Interviewer: The starting design is an 85-residue minibinder against a DNA alkylation repair protein from Actinomycetes.

The target sequence is: WPTSGASHPLRTPYPEEPVKSGHAAALRDRWFGDADPVIAAAGWSLTARDITAGRDAGPHDLTTLLDLIEAEMASSPEVLQWSQNEVLAQTGIRHPELRDRALAVGEKLGVFRDYPTAKNCVSPFAPVWITEMVARQD

The binder begins as: DDDDDELDELQEFFRRLAKKVEEIAEKSGFDFSEAEIVHFAAALFIPILEDDSFDDRFDPDSDFLMDLLQNFEMMPSFFFFRKRR

How does it sit?

Designer: Mainly through its first two helices. On helix 1, L7, L10 and F14 cover a largely hydrophobic target patch including L27, W31 and I39, while D8 and R15 form salt bridges to the target's R30 and D36. Helix 2 runs past the target's V79, L46 and R49, and helix 4 adds contacts around its W82 and P124. All structures and binding effects here are computed predictions, not experimental findings.

Interviewer: What does D8S do, in helix 1?

Designer: The predicted effect is negative. The binder's D8 pairs with the target's R30, and with serine the design has no reliable placement. A short, neutral side chain cannot replace that salt bridge, which plausibly helps anchor the helix.

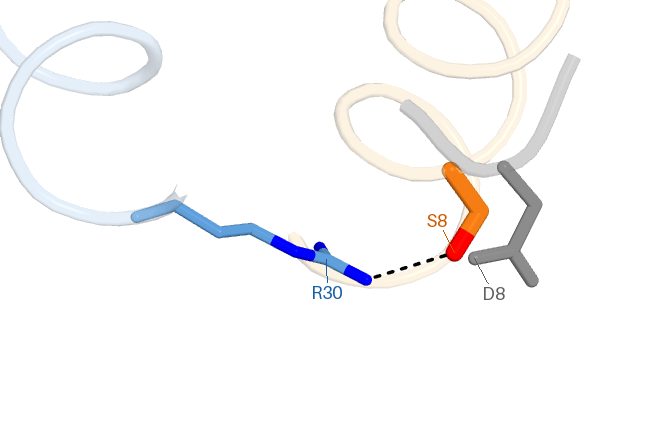
D8S is shown near the target's R30, with the old side chain gray, the new one orange and target residues blue. Throughout, dashed lines are the polar contacts of just the one model drawn; the text goes by what most predictions agree on, which may be fewer bonds.

Interviewer: How about H39R/D52W/R84Q?

Designer: It scores about level with the start, which remains the incumbent. In helix 2, H39 only grazes the target's S45 and E86, whereas arginine forms a salt bridge with E86. Tryptophan at loop position 52 gives up a salt bridge to the target's K20, and Q84 in the tail finds the target's A118. The binder repositions, and gains and losses may cancel.

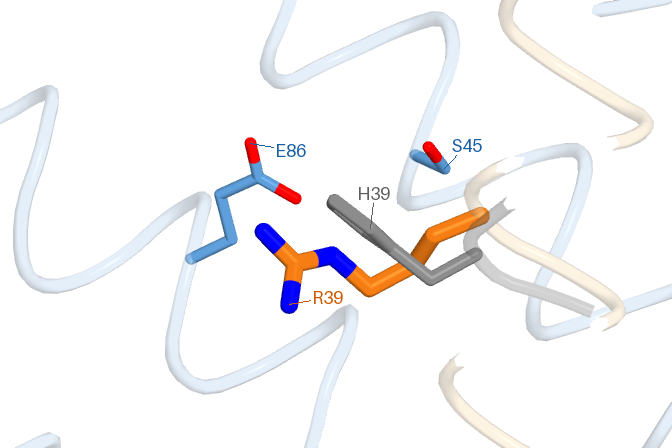
H39R appears with the target's S45 and E86.

Interviewer: And F14L, in helix 1?

Designer: That design is inferior by the score. F14 lies against the target's W31, I39 and A42, and the leucine version finds no dependable binding arrangement. Leucine is hydrophobic too, so I infer that this spot needs the ring's size or flat shape.

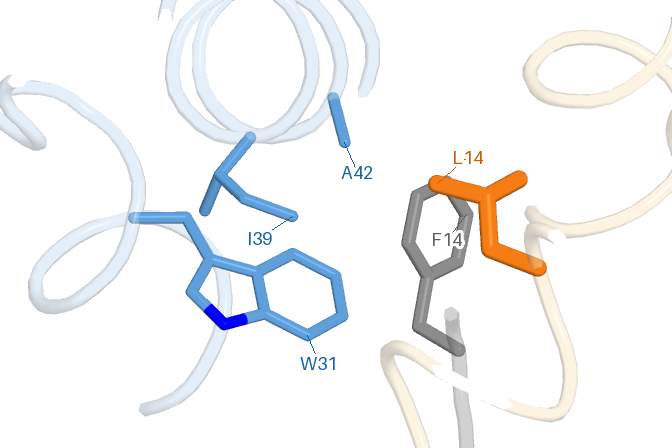
F14L is seen with the target's W31, I39 and A42.

Interviewer: What happens with V38H/D52G/F81H?

Designer: It scores above the start and becomes the incumbent. In helix 2, the binder's V38 touches the target's V38, A41, A42 and V79; histidine keeps only the first. G52 drops the salt bridge to the target's K20. In helix 4, position 81 leaves the target's W82 and P124 for Y115. As the binder resettles, its E36 meets the target's W82 and hydrogen-bonds to Y115. That rearrangement may be the benefit, but no single change can take the credit.

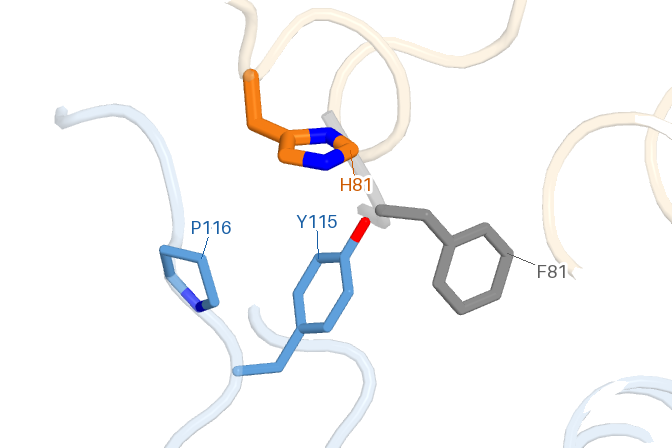
F81H is drawn with the target's Y115 and P116, the old binder overlaid on the new pose.

Interviewer: Where does D8I/R15M/E73P land?

Designer: Below the incumbent by the score. Isoleucine at 8 merely brushes the target's R30. Methionine at 15 lies against the target's V38 and I39 but cannot pair with D36 as arginine does. Loop position 73 stays off the interface. Losing two salt bridges from helix 1 is a likely cost, though the changes are not separated.

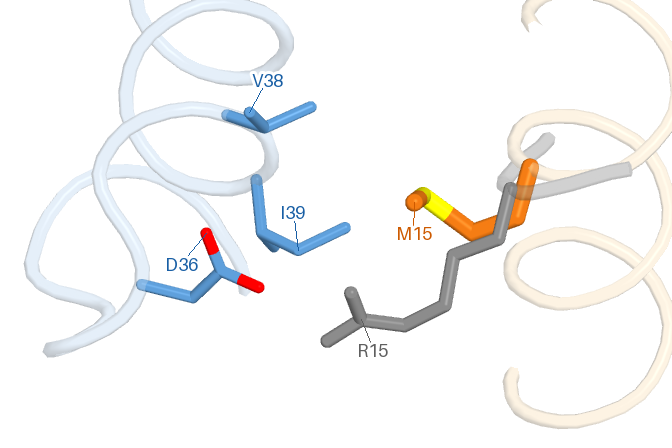
R15M is shown beside the target's D36, V38 and I39.

Interviewer: What about Q11E, also in helix 1?

Designer: The predicted effect is positive, and this is the new incumbent. Q11 hydrogen-bonds to the target's W31 and rests against W31 and I39. Glutamate keeps that packing and, with some repositioning, trades the hydrogen bond for a salt bridge to the target's R30. It seems to add a useful charge without altering the side chain's size.

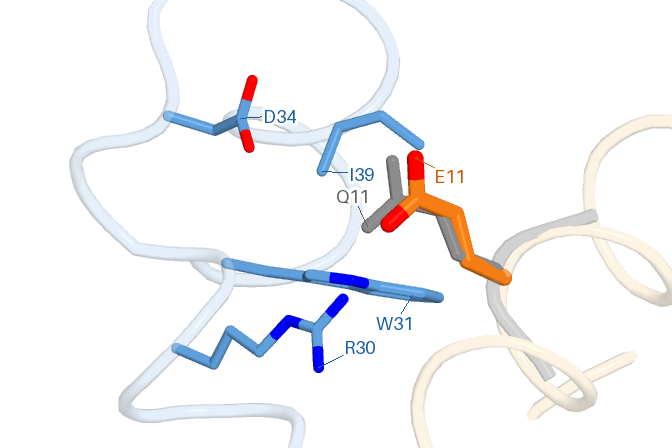
Q11E appears among the target's R30, W31, D34 and I39.

Interviewer: How does L10V/A42G/F45H fare?

Designer: It scores far below the incumbent, and its placement becomes uncertain. The binder's L10 normally covers the target's H23 and L27, and F45 in helix 2 covers L27 and W31. Valine is shorter and histidine more polar, so both could weaken that shared patch. The binder's A42 hardly reaches the target's S45, but glycine there may loosen helix 2.

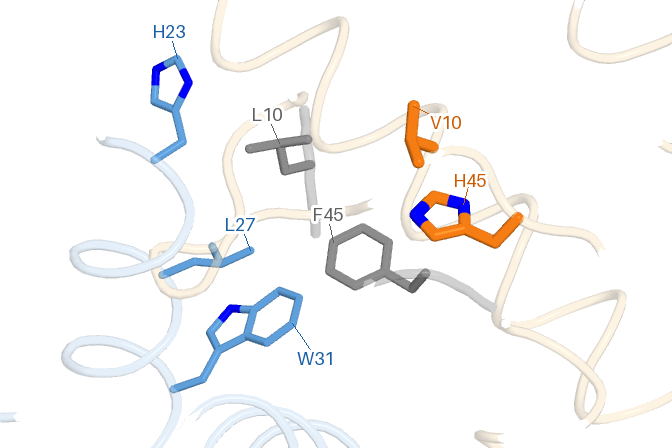
L10V and F45H are drawn with the target's H23, L27 and W31, the variant overlaid on the earlier design's pose.

Interviewer: And F14I/A43G/N71I?

Designer: The predicted effect is strongly negative, again without a trustworthy pose. F14 loses its ring, which fits the earlier leucine result. A43 in helix 2 and N71 in helix 3 have no lasting target contacts, but changing them could disturb the fold, so position 14 may not be the whole cause.

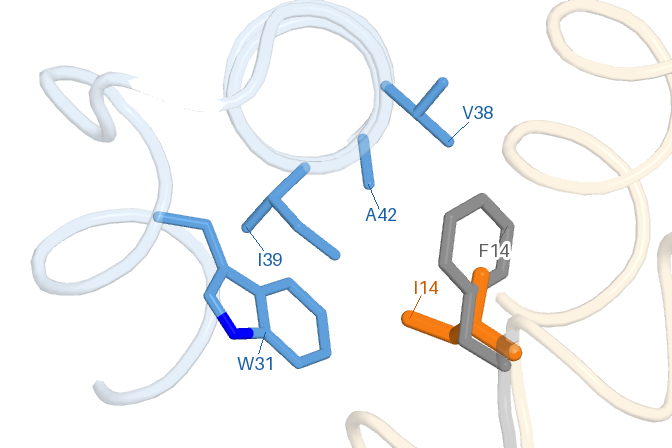
F14I is seen with the target's W31, V38, I39 and A42.

Interviewer: What comes of D2P/F80L/R84K?

Designer: It is superior by the score and takes over as incumbent. Near the N-terminus, D2 has no stable partner, while proline settles against the target's G22 and H23. F80 in helix 4 is by now off the target, and leucine there just skims the target's A118 and C121. Position 84 stays free. The binder moves, and its E6 leaves the target's H23. Proline's new contact is an appealing explanation, but this design does not isolate it.

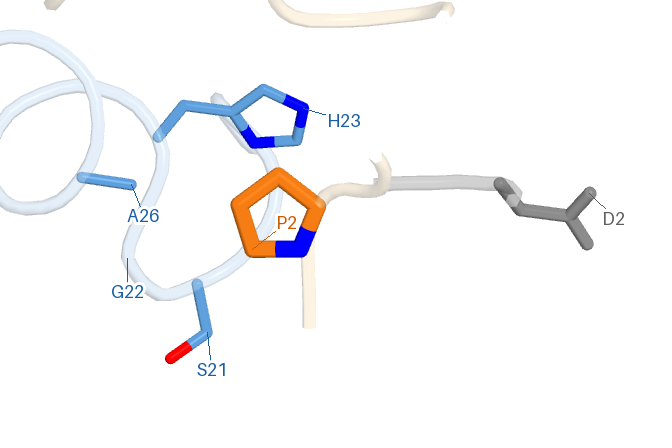
D2P is shown with the target's S21, G22, H23 and A26, the old binder overlaid on the new pose.

Interviewer: What does A35P do, in helix 2?

Designer: It is far inferior by the score. Alanine and proline both touch the target's E78 and V79, so the contacts do not explain the drop. The binder does move, and proline's constrained backbone might alter how the helix begins.

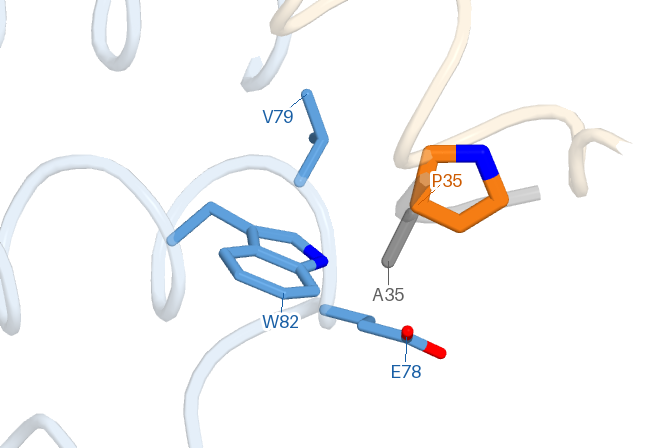
A35P appears beside the target's E78, V79 and W82.

Interviewer: How about L10Y/F79N/K83R?

Designer: That scores far below the incumbent. Tyrosine keeps leucine's contacts with the target's H23 and L27 and adds a hydrogen bond to H23. But in helix 4, asparagine at 79 abandons the target's W82 and only grazes C121, and the neighboring F78 loses W82 too. The binder's E11 also parts from the target's R30, while position 83 stays unengaged. Those losses probably outweigh one hydrogen bond.

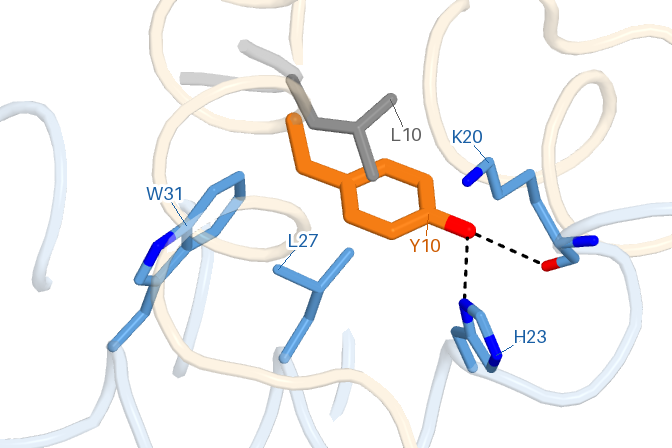
L10Y is drawn with the target's K20, H23, L27 and W31.

Interviewer: And E50I, in helix 2?

Designer: The predicted effect is negative, by a wide margin. E50 forms salt bridges with the target's R49 and R55. Isoleucine still leans on R49 but can pair with neither, and the binder shifts. Those arginines appear to need an acidic partner.

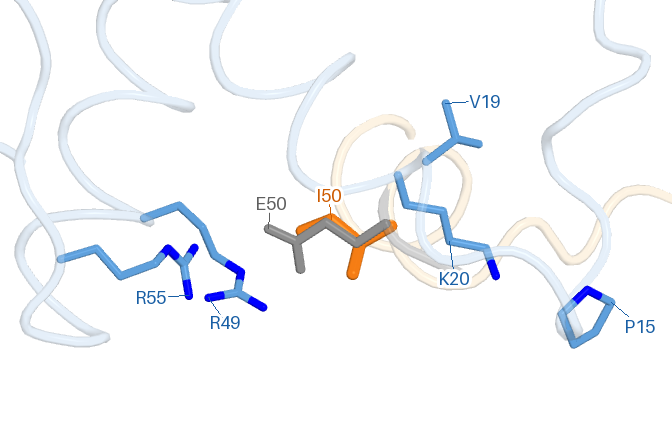
E50I is seen with the target's P15, V19, K20, R49 and R55.

Interviewer: What is the result for L10Y/A35P/A42L?

Designer: It is inferior by the score. Y10 keeps the target's H23 and L27, P35 adds the target's W82 to its neighbors, and L42 reaches the target's A42. However, the binder's E11 leaves the target's I39 and approaches D34, a like charge, and its E36 loses the target's W82. The deficit is smaller than with A35P alone, so the other changes may partly compensate.

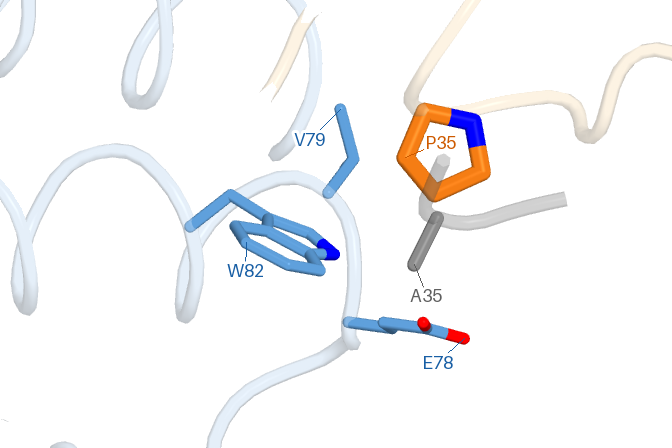
A35P is shown with the target's E78, V79 and W82.

Interviewer: What about L7M, in helix 1?

Designer: It scores far below the incumbent. Methionine touches the same target residues as leucine, A26, L27 and R30, but the binder sits differently. Its E11 loses the target's R30, although D4 picks that up, and its F14 loses the target's W31. Leucine's branched shape may hold the helix where its other contacts fit.

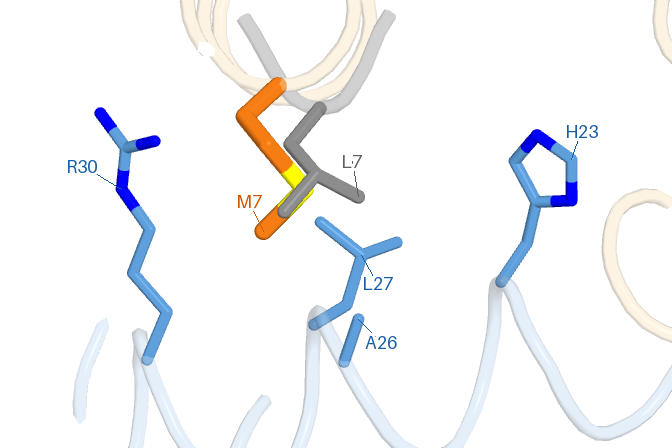
L7M appears among the target's H23, A26, L27 and R30.

Interviewer: How does I46V/P47K/K83R compare?

Designer: The predicted effect is roughly neutral, so the incumbent stays. In helix 2, valine keeps isoleucine's contacts with the target's S45, L46 and R49, suggesting some tolerance for a smaller hydrophobic residue. Positions 47 and 83 have no persistent partners before or after.

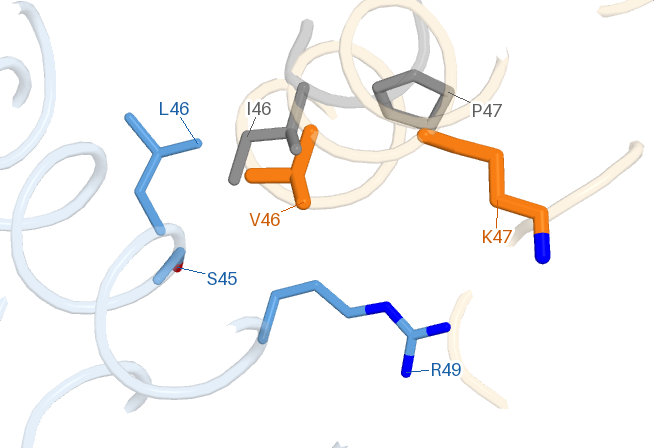
I46V and P47K are drawn with the target's S45, L46 and R49.

Interviewer: And P2S?

Designer: It scores below the incumbent. Serine loses proline's contact with the target's G22 and H23. This change stands alone, so it supports the idea that proline contributes, perhaps through its compact, nonpolar ring.

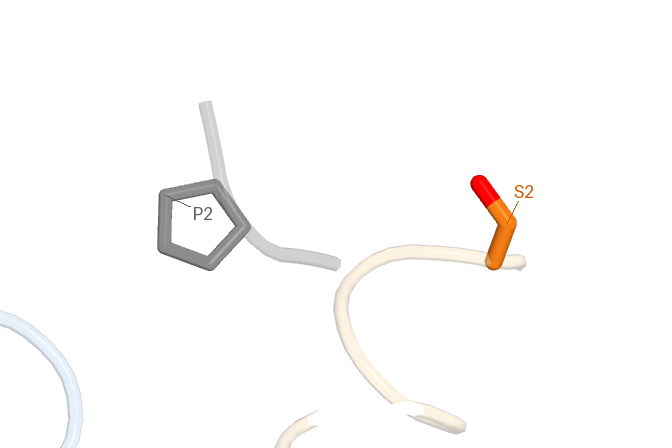
P2S is shown with the old binder overlaid on the new pose and no target residue near enough to draw.

Interviewer: What does L10Y/A18F/A35P give?

Designer: A negative predicted effect. Y10 hydrogen-bonds to the target's H23, F18 in helix 1 reaches the target's V38 where alanine makes no contact, and P35 again adds the target's W82. Yet the binder's P2 loses the target's G22, its E36 loses W82, and its E11 nears the target's acidic D34. The added contacts apparently do not repay that displacement.

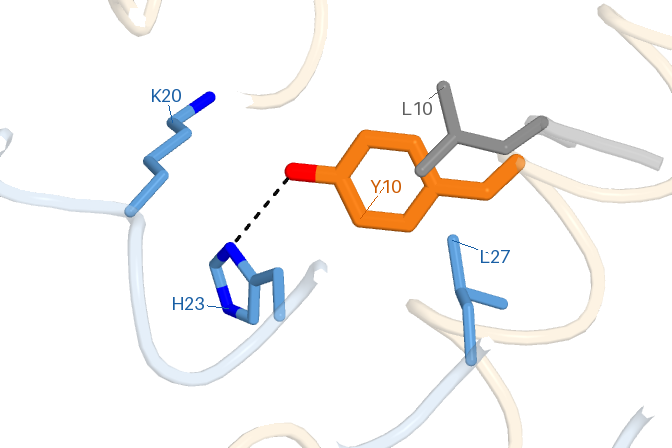
L10Y is seen with the target's K20, H23 and L27.

Interviewer: Which design is best overall?

Designer: The one carrying V38H/D52G/F81H, Q11E and D2P/F80L/R84K. It scores far above the start, and its interface is predicted with confidence.

Its sequence is: DPDDDELDELEEFFRRLAKKVEEIAEKSGFDFSEAEIHHFAAALFIPILEDGSFDDRFDPDSDFLMDLLQNFEMMPSFFLHRKKR

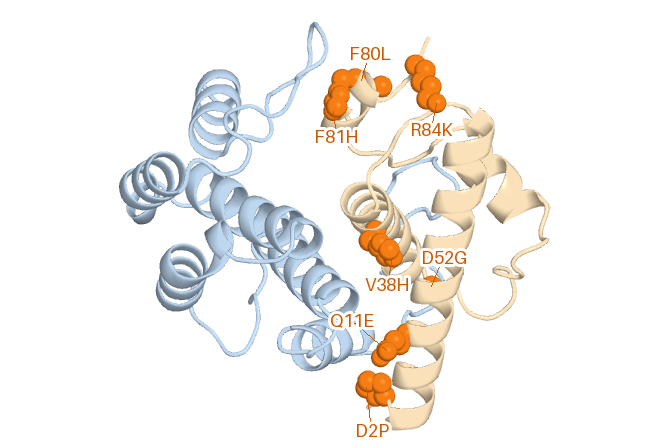
The whole final complex has the target in pale blue, the binder in pale orange and side chains differing from the start as orange spheres.

Interviewer: What does this target want from a binder?

Designer: The predictions favor a closely fitted hydrophobic core flanked by matched charges. The binder's L7 and F14, with L10 and F45, cover the target's patch around L27, W31 and I39. Single changes support leucine at 7 and an aromatic ring at 14; the evidence at 10 and 45 comes only from combinations.

They also favor acidic residues at binder positions 8 and 11 facing the target's R30, and at 50 facing R49 and R55, probably with arginine at 15 facing D36. Proline suits position 2 and alanine position 35. In the best design, the binder's F78 and F79 cover the target's W82, and its E36 and H81 hydrogen-bond to the target's Y115, though none is tested alone.

They disfavor removing those acidic partners, putting proline at 35, and assuming that one hydrophobic residue can stand in for another. Tyrosine at 10 appears only in lower-scoring designs, even when it adds a hydrogen bond, so an extra contact is best judged alongside what the rest of the interface loses.